Design review: a three-helix minibinder against a bacterial four-helix bundle protein

The target is a four-helix bundle protein from Bacteria, and the sequence shown may be one domain of it. The binder is a minibinder of 67 residues that folds as three helices. Every structure and every binding effect described here comes from computation, and none has been measured.

Target sequence: MRLANGIYDFTEKHKKVLSYSLRDQIERAALSVSNNVAEGFERGTTNELLMFIYIARGSAGEVRSMLCFIERRKGFDHFKAQNLDLKSIAEICSRQLRGRAEHLQNSDIKGQRHLNEKSRQQYET

Starting binder sequence: MPPTPRARRLVRLAGDAIRNARRNPRLYRKLRRLFRRFLRAVRRGDRRRVDRLYERMADLFIGWARQ

Backbone model:
Amino acid sequence: MRLANGIYDFTEKHKKVLSYSLRDQIERAALSVSNNVAEGFERGTTNELLMFIYIARGSAGEVRSMLCFIERRKGFDHFKAQNLDLKSIAEICSRQLRGRAEHLQNSDIKGQRHLNEKSRQQYET
Amino acid sequence: MPPTPRARRLVRLAGDAIRNARRNPRLYRKLRRLFRRFLRAVRRGDRRRVDRLYERMADLFIGWARQ
């Protein structure tokens, strides 16, 4: 949500210097992060959840790549701080999503007798 | 007849994965071939084939994206 709002504010502010195609692409990529994170959280199968997570991570990488492209264009030196902030947000999203994917895959692969969230509930009763 | 909510979700997931894979031409072509077959299965309501083709696309994409 934060990344998508930040990207839409950025593209609206700079619509005179950003082509429609570039604005459309970066906006779609940013929304893809938010939508896939939200939907992945609510899904039941491991492969569906992993798909949402890895798609969202790929989309965050796309946003970062497009911001790197934009910052090299003429007339964007004045807005370098905003661009840096948005790249940082996208990078944090990417790292968090990788961590979630790794955690999920480790839990699914091991299947160990160690405590997990289900076993923890058992102890609380 | 309209596809189930689950089938609509899987179509969107597979489509998004293909868009993400564009920078890898070999993976992109594999996913596109599977996606065409997958869409046909969705339109026919062949739920087993929808699930099978989705799992194949997911395995390819997740295997690549994990790197």
């Amino acid at each position: 949500m934060r990344l998508a709002n930040g990207i839409y504010d950025f593209t609206e502010k700079h619509k005179k210097v950003l082509s429609y195609s570039l604005r459309d692409q970066i906006e779609r990529a940013a929304l893809s992060v938010s939508n896939n994170v939200a939907e992945g959280f609510e899904r039941g199968t491991t492969n569906e959840l992993l798909m949402f997570i890895y798609i969202a991570r790929g989309s965050a990488g796309e946003v970062r790549s497009m911001l790197c492209f934009i910052e090299r264009r003429k007339g964007f030196d004045h807005f370098k701080a905003q661009n840096l902030d948005l790249k940082s947000i996208a990078e944090i999203c990417s790292r968090q999503l990788r961590g979630r994917a790794e955690h999920l895959q480790n839990s699914d692969i091991k299947g160990q007798r160690h405590l997990n969230e289900k076993s923890r509930q058992q102890y609380e009763t | 007849m309209p596809p189930t909510p689950r089938a609509r979700r899987l179509v969107r997931l597979a489509g998004d994965a293909i868009r993400n894979a564009r920078r890898n031409p070999r993976l992109y072509r594999k996913l596109r071939r599977l996606f065409r077959r997958f869409l046909r299965a969705v339109r026919r309501g062949d739920r087993r084939r929808v699930d099978r083709l989705y799992e194949r696309m997911a395995d390819l994409f997740i295997g690549w994206a994990r790197q």

The site on the target is a nonpolar strip with charge around it. M51, F52, Y54 and I55 supply most of the greasy surface, with L50 beside them. Three acids, E39, E48 and E62, lie along the strip, and a loop carrying R43 adds positive charge near one end. The binder meets this surface with helices 1 and 3, while helix 2 makes no listed contact. In the starting model, arginines on helix 1 pair with the target's acids: R6 and R9 with E48, R12 with E39, R19 with E62. L13 on helix 1 and F61 and I62 on helix 3 cover the nonpolar strip. Both chains have a Y54, so its owner is always stated. Each step below starts from the parent sequence, meaning the best design so far.

1. Step 1 combines R19H and N20M, both on helix 1. Binding by the R19H, N20M variant is predicted to surpass that of the parent sequence. In the parent, R19 forms a salt bridge with the target's E62 and N20 rests on I55. H19 loses the salt bridge and finds no lasting partner, while M20 covers I55, G58 and S59. A longer nonpolar side chain probably suits I55 better than a polar one, though the two mutations are not separated. Both are carried forward.

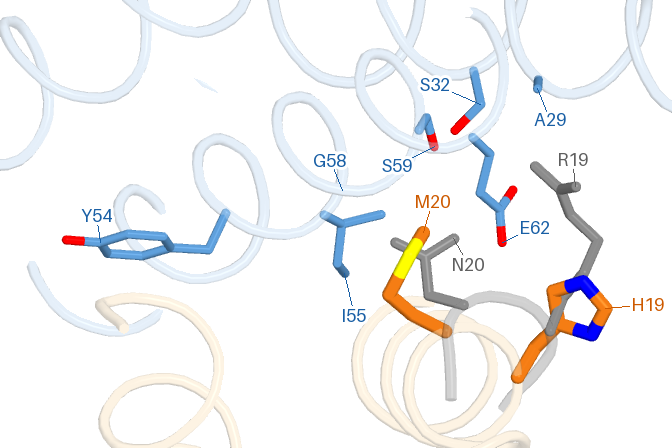
R19H and N20M, with the old side chains gray, the new ones orange and target residues including I55, G58, S59 and E62 blue. Throughout, dashed lines are the polar contacts of just the one model drawn; the description keeps to bonds found in a majority of the models.

2. Step 2 is D16→G, one helical turn before M20. Relative to the parent sequence, D16→G makes the predicted interaction with the target stronger. D16 sits against the target's I55, and G16 hardly reaches it. Elsewhere, H19 gains an H-bond to E62, and E55 of the binder stops packing on N47. The likely benefit is that a charged side chain no longer lies against a nonpolar residue. G16 joins the parent.

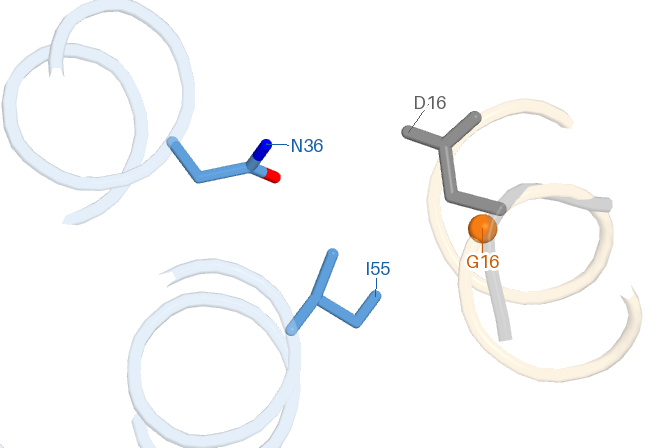
D16G on helix 1, shown with the target's N36 and I55.

3. Step 3 combines L10D and R12L on helix 1. For binding to the target, the pair is predicted to be strongly detrimental. In the parent, L10 packs on the target's E48 and R12 forms a salt bridge with E39. The variant's modelled placement is too uncertain to read new contacts from. Charge offers a plausible reason: D10 would put an acid near E48, and L12 cannot pair with E39. The share of each is unknown, and the parent stays as it was.

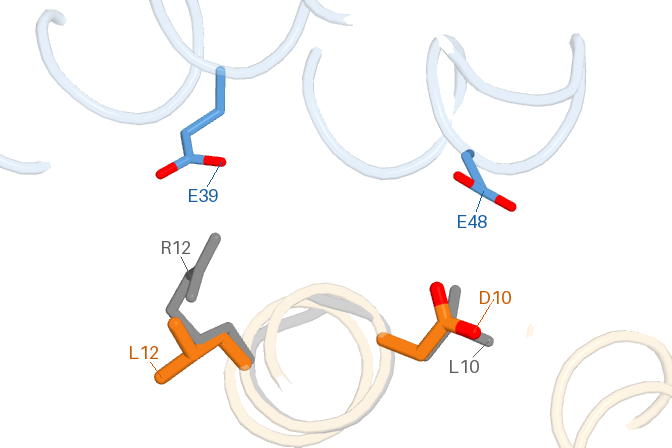
R12L and L10D laid onto the earlier design's pose, with the target's E39 and E48.

4. Step 4 is A17→P, in the middle of helix 1. The interface with the target after A17→P is predicted to be far less stable. A17 makes only faint contact with the target's M51 and I55, so little direct packing is at stake, and the variant has no dependable modelled position on the target. Proline fits poorly inside a helix, so the damage probably comes through the shape of helix 1. The parent keeps A17.

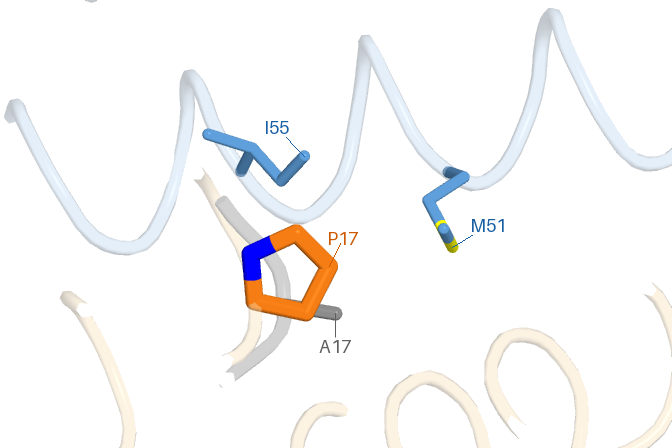
A17P on helix 1, with the target's M51 and I55.

5. Step 5 combines R22F on helix 1 and F61V on helix 3. Predicted affinity after R22F and F61V stands far below that of the parent sequence. R22 forms a salt bridge with the target's E62, and F61 packs on M51, Y54 and I55. The model cannot place the variant reliably, so its own contacts stay unknown. Phenylalanine cannot replace the charge pairing, and valine offers less surface than F61; either loss, or both, could matter. Neither mutation is kept.

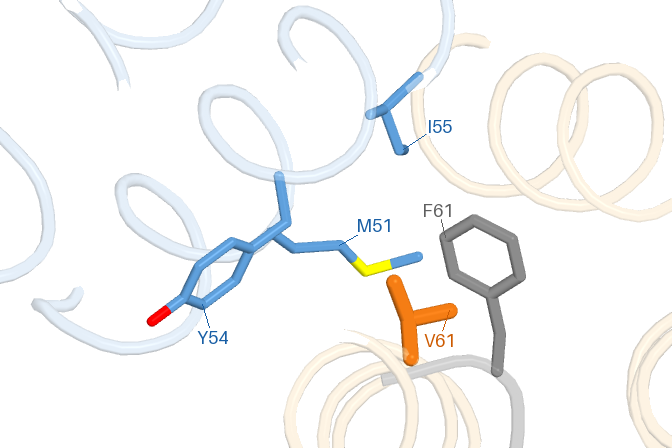
F61V on helix 3, with the target's M51, Y54 and I55.

6. Step 6 combines L13Y on helix 1 and R66H near the end of helix 3. Binding by the L13Y, R66H variant is predicted to trail that of the parent sequence by a wide margin. L13 packs on the target's E48, M51 and F52, and R66 packs on Y54. No trustworthy arrangement emerges for the variant. Tyrosine is bulkier than leucine and carries a polar group, which may suit this spot poorly, but R66H could share the blame. The parent is unchanged.

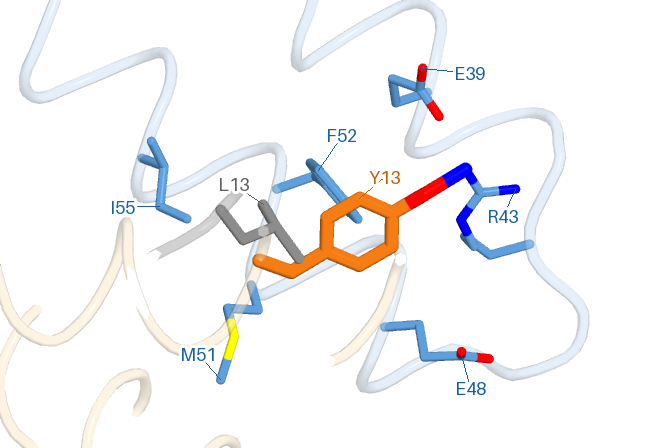
L13Y on helix 1, with target residues including E48, M51, F52 and I55.

7. Step 7 combines R6E and A17G, both on helix 1. Relative to the parent sequence, the pair makes the predicted interaction with the target much weaker. R6 forms a salt bridge with the target's E48, while A17 only grazes M51 and I55. The variant's contacts cannot be read with confidence. E6 would set one acid against another, a likely source of repulsion, and the part played by G17 remains open. Both mutations are dropped.

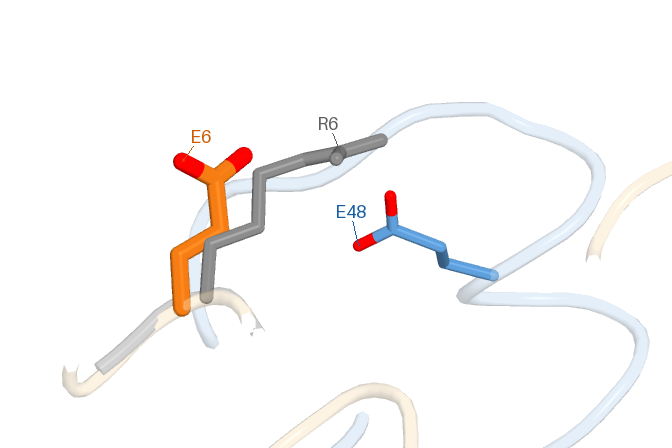
R6E laid onto the earlier design's pose, with the target's E48.

8. Step 8 combines Y54D and I62V, both on helix 3 of the binder. For binding to the target, the pair is predicted to be strongly detrimental. The binder's Y54 packs on the target's E48 and M51, and I62 packs on L50, M51 and the target's own Y54. The model gives no firm position for the variant. D54 would replace an aromatic ring with an acid beside E48, which is probably unfavorable; the effect of the smaller V62 is not isolated. The parent stands.

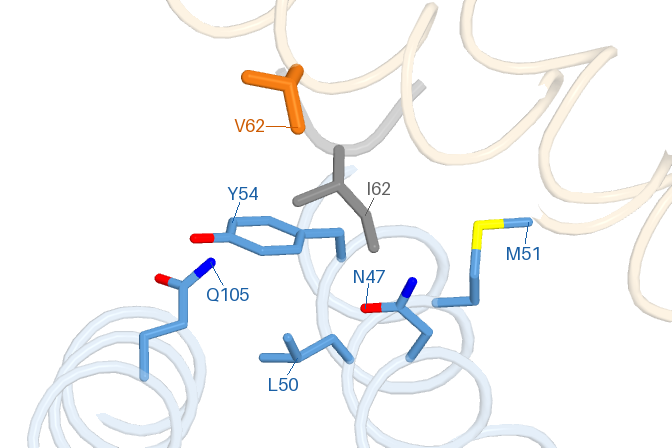
I62V laid onto the earlier design's pose, with target residues including L50, M51 and Y54.

9. Step 9 combines A65D and R66M at the end of helix 3. The interface with the target after A65D and R66M is predicted to be far less stable. In the parent, both A65 and R66 pack on the target's Y54. D65 holds no lasting contact, and M66 touches Y54 only lightly. An acid is a poor match for an aromatic surface, which may explain part of the loss, but the two mutations cannot be told apart. Neither goes forward.

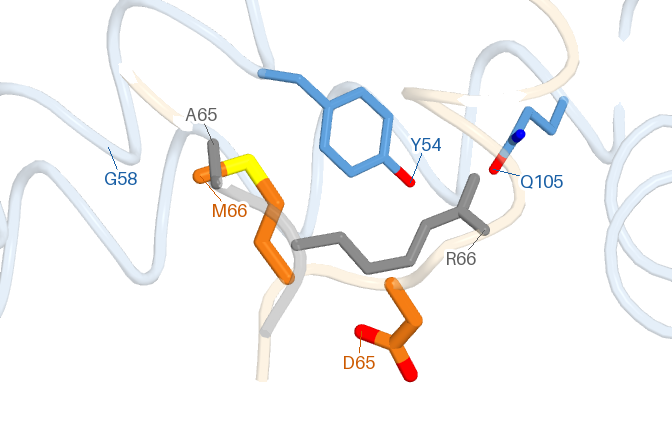
R66M and A65D on helix 3, with the target's Y54, G58 and Q105.

10. Step 10 combines R9W and H19N on helix 1. Predicted affinity after R9W and H19N stands far below that of the parent sequence. R9 forms a salt bridge with the target's E48, an H-bond to the backbone of R43 and packing on F52. W9 packs on E39, R43 and F52 and keeps an H-bond to E48, but it has no positive charge to offer that acid, a plausible cost. N19 loses the H-bond of H19 to E62, while A17 now packs on M51. The parent keeps R9 and H19.

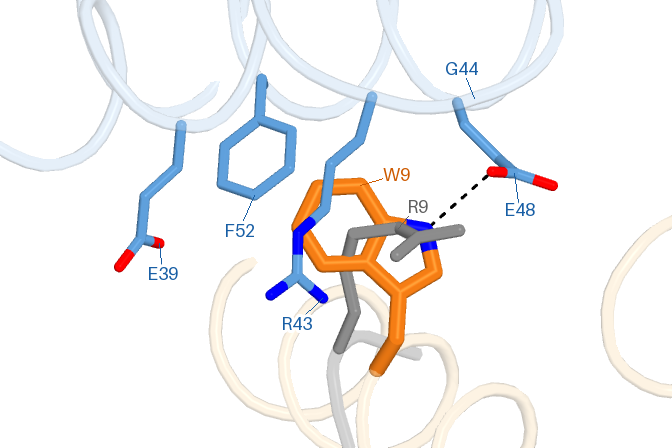
R9W on helix 1, with target residues including E39, R43, E48 and F52.

11. Step 11 is L13→K, on helix 1. Binding by the L13→K variant is predicted to trail that of the parent sequence by a wide margin. L13 packs on the target's E48, M51 and F52, and the variant's placement is too unsure to show what K13 does instead. A charged side chain facing M51 and F52 is probably costly, even with E48 nearby. This mutation is made alone, so the predicted loss belongs to position 13. L13 stays.

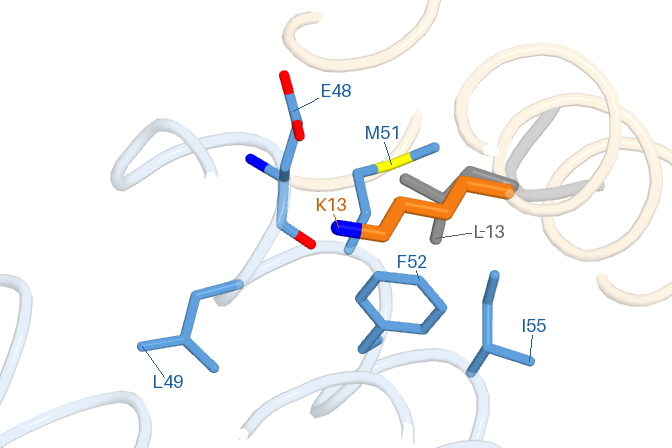
L13K laid onto the earlier design's pose, with target residues including E48, M51, F52 and I55.

12. Step 12 combines M20N on helix 1 and A65V on helix 3. Relative to the parent sequence, the pair makes the predicted interaction with the target weaker. M20 packs on the target's I55 and G58, whereas N20 makes only light contact with Y54, I55 and G58. V65 packs on Y54, as A65 does. The loss of nonpolar cover at position 20 is the more visible change, though V65 is not cleared. The parent retains M20 and A65.

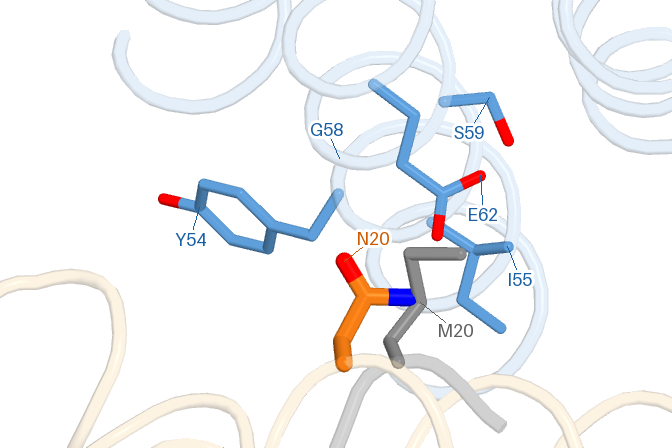
M20N on helix 1, with target residues including Y54, I55 and G58.

13. Step 13 combines A14I on helix 1 and Y54F on helix 3 of the binder. For binding to the target, the pair is predicted to be beneficial. A14 lightly touches the target's M51, and I14 has no lasting contact. F54 packs on E48 and M51 just as the binder's Y54 does, and A58 now also packs on N47. These contacts do not fully explain the gain, nor show which mutation brings it. Both enter the parent.

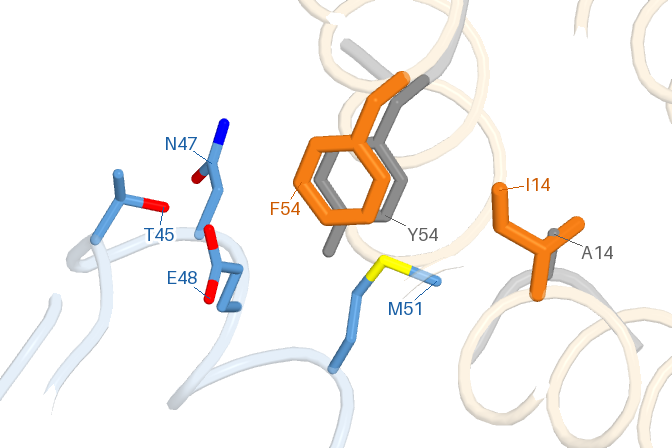
Y54F and A14I in the binder, with the target's T45, N47, E48 and M51.

14. Step 14 is R40→A, on helix 2. The interface with the target after R40→A is predicted to be about as stable as before. Neither R40 nor A40 has a lasting contact with the target. Helix 2 lies away from the interface, so the loss of one positive charge here probably has little to act on. The parent keeps R40.

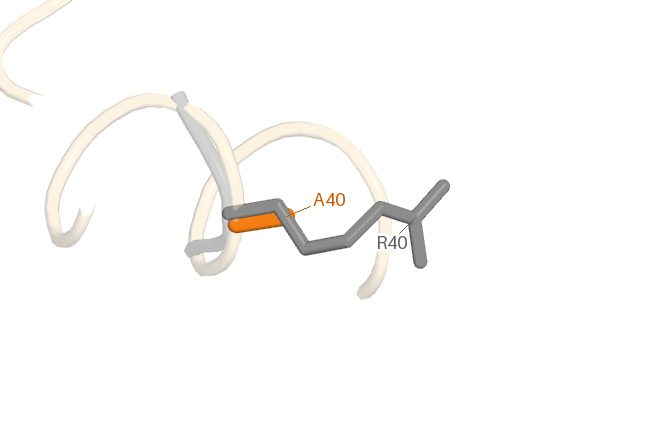
R40A on helix 2, with no target residue close enough to be drawn.

15. Step 15 is R23→Y, in the loop after helix 1. Predicted affinity after R23→Y stands level with that of the parent sequence. R23 makes no lasting contact with the target, and neither does Y23. Swapping a charge for an aromatic ring therefore changes nothing visible at the interface, which fits the flat outcome. The parent keeps R23.

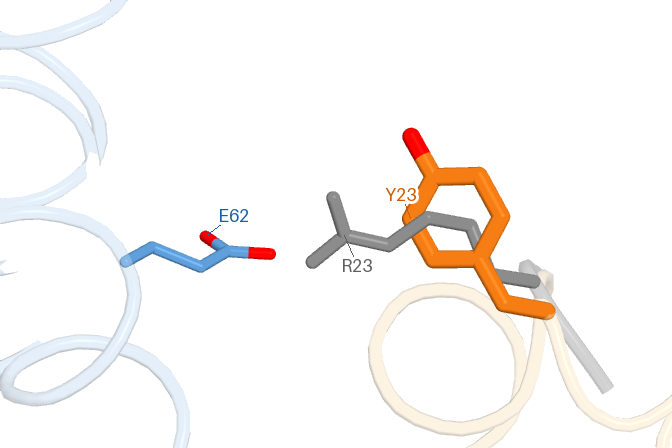
R23Y in the loop, with the target's E62.

16. Step 16 is G16→P, on helix 1. Binding by the G16→P variant is predicted to trail that of the parent sequence by a wide margin. G16 barely meets the target's I55, while P16 packs on it, and the binder's E55 gains packing on N47. Against that, R9 no longer packs on F52 and R22 loses its salt bridge with E62. Proline probably disturbs helix 1, at a cost greater than the added contact repays. G16 stays.

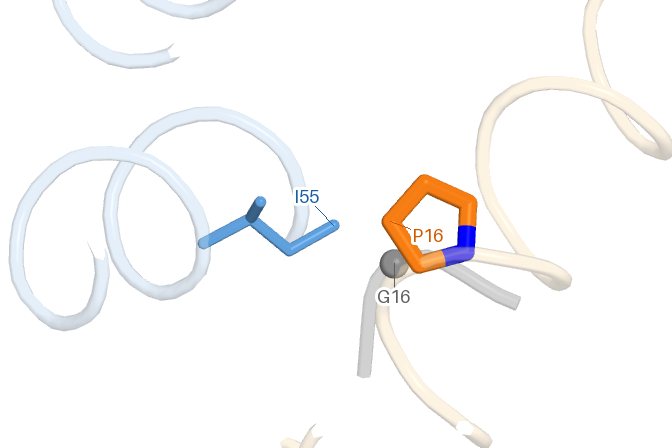
G16P on helix 1, with the target's I55.

The best design overall is therefore the parent left by step 13, which carries A14I, D16G, R19H, N20M and Y54F. Its predicted binding is far better than that of the starting design, and its modelled interface is a confident one.

Final binder sequence: MPPTPRARRLVRLIGGAIHMARRNPRLYRKLRRLFRRFLRAVRRGDRRRVDRLFERMADLFIGWARQ

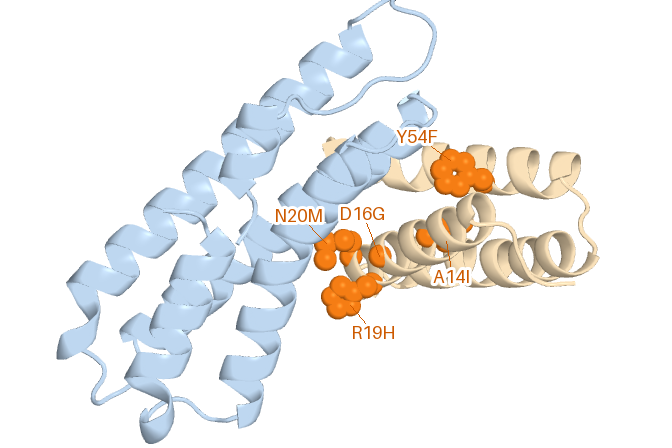
The whole final complex, with the target pale blue, the binder pale orange and the side chains that differ from the start shown as orange spheres.

What this target wants from a binder, as far as the predictions show, is a nonpolar core with positive charge around it. On helix 1, they favor leucine at position 13, against M51 and F52; lysine there fails alone, and tyrosine fails alongside R66H. They favor methionine over asparagine at position 20, against I55, though both comparisons include a second mutation. On helix 3, they favor an aromatic residue at position 54, F61 and I62 over the nonpolar strip, and a small A65 beside the target's Y54. The evidence at these helix 3 positions comes only from paired mutations.

Around that core, the predictions favor arginines facing the acids: R6 and R9 toward E48, R12 toward E39 and R22 toward E62. Every loss of one of these arginines comes with a second mutation, so their separate worth is unsettled. Position 19 is less clear, since histidine replaces arginine there in a pair that improves the prediction.

The predictions advise against acids near E48 and, more firmly, against proline within helix 1, which fails alone at both 16 and 17. Glycine at 16 is favored over both aspartate and proline. Positions 23 and 40 look tolerant of the single changes tried, so they offer room for adjustments that leave the interface alone.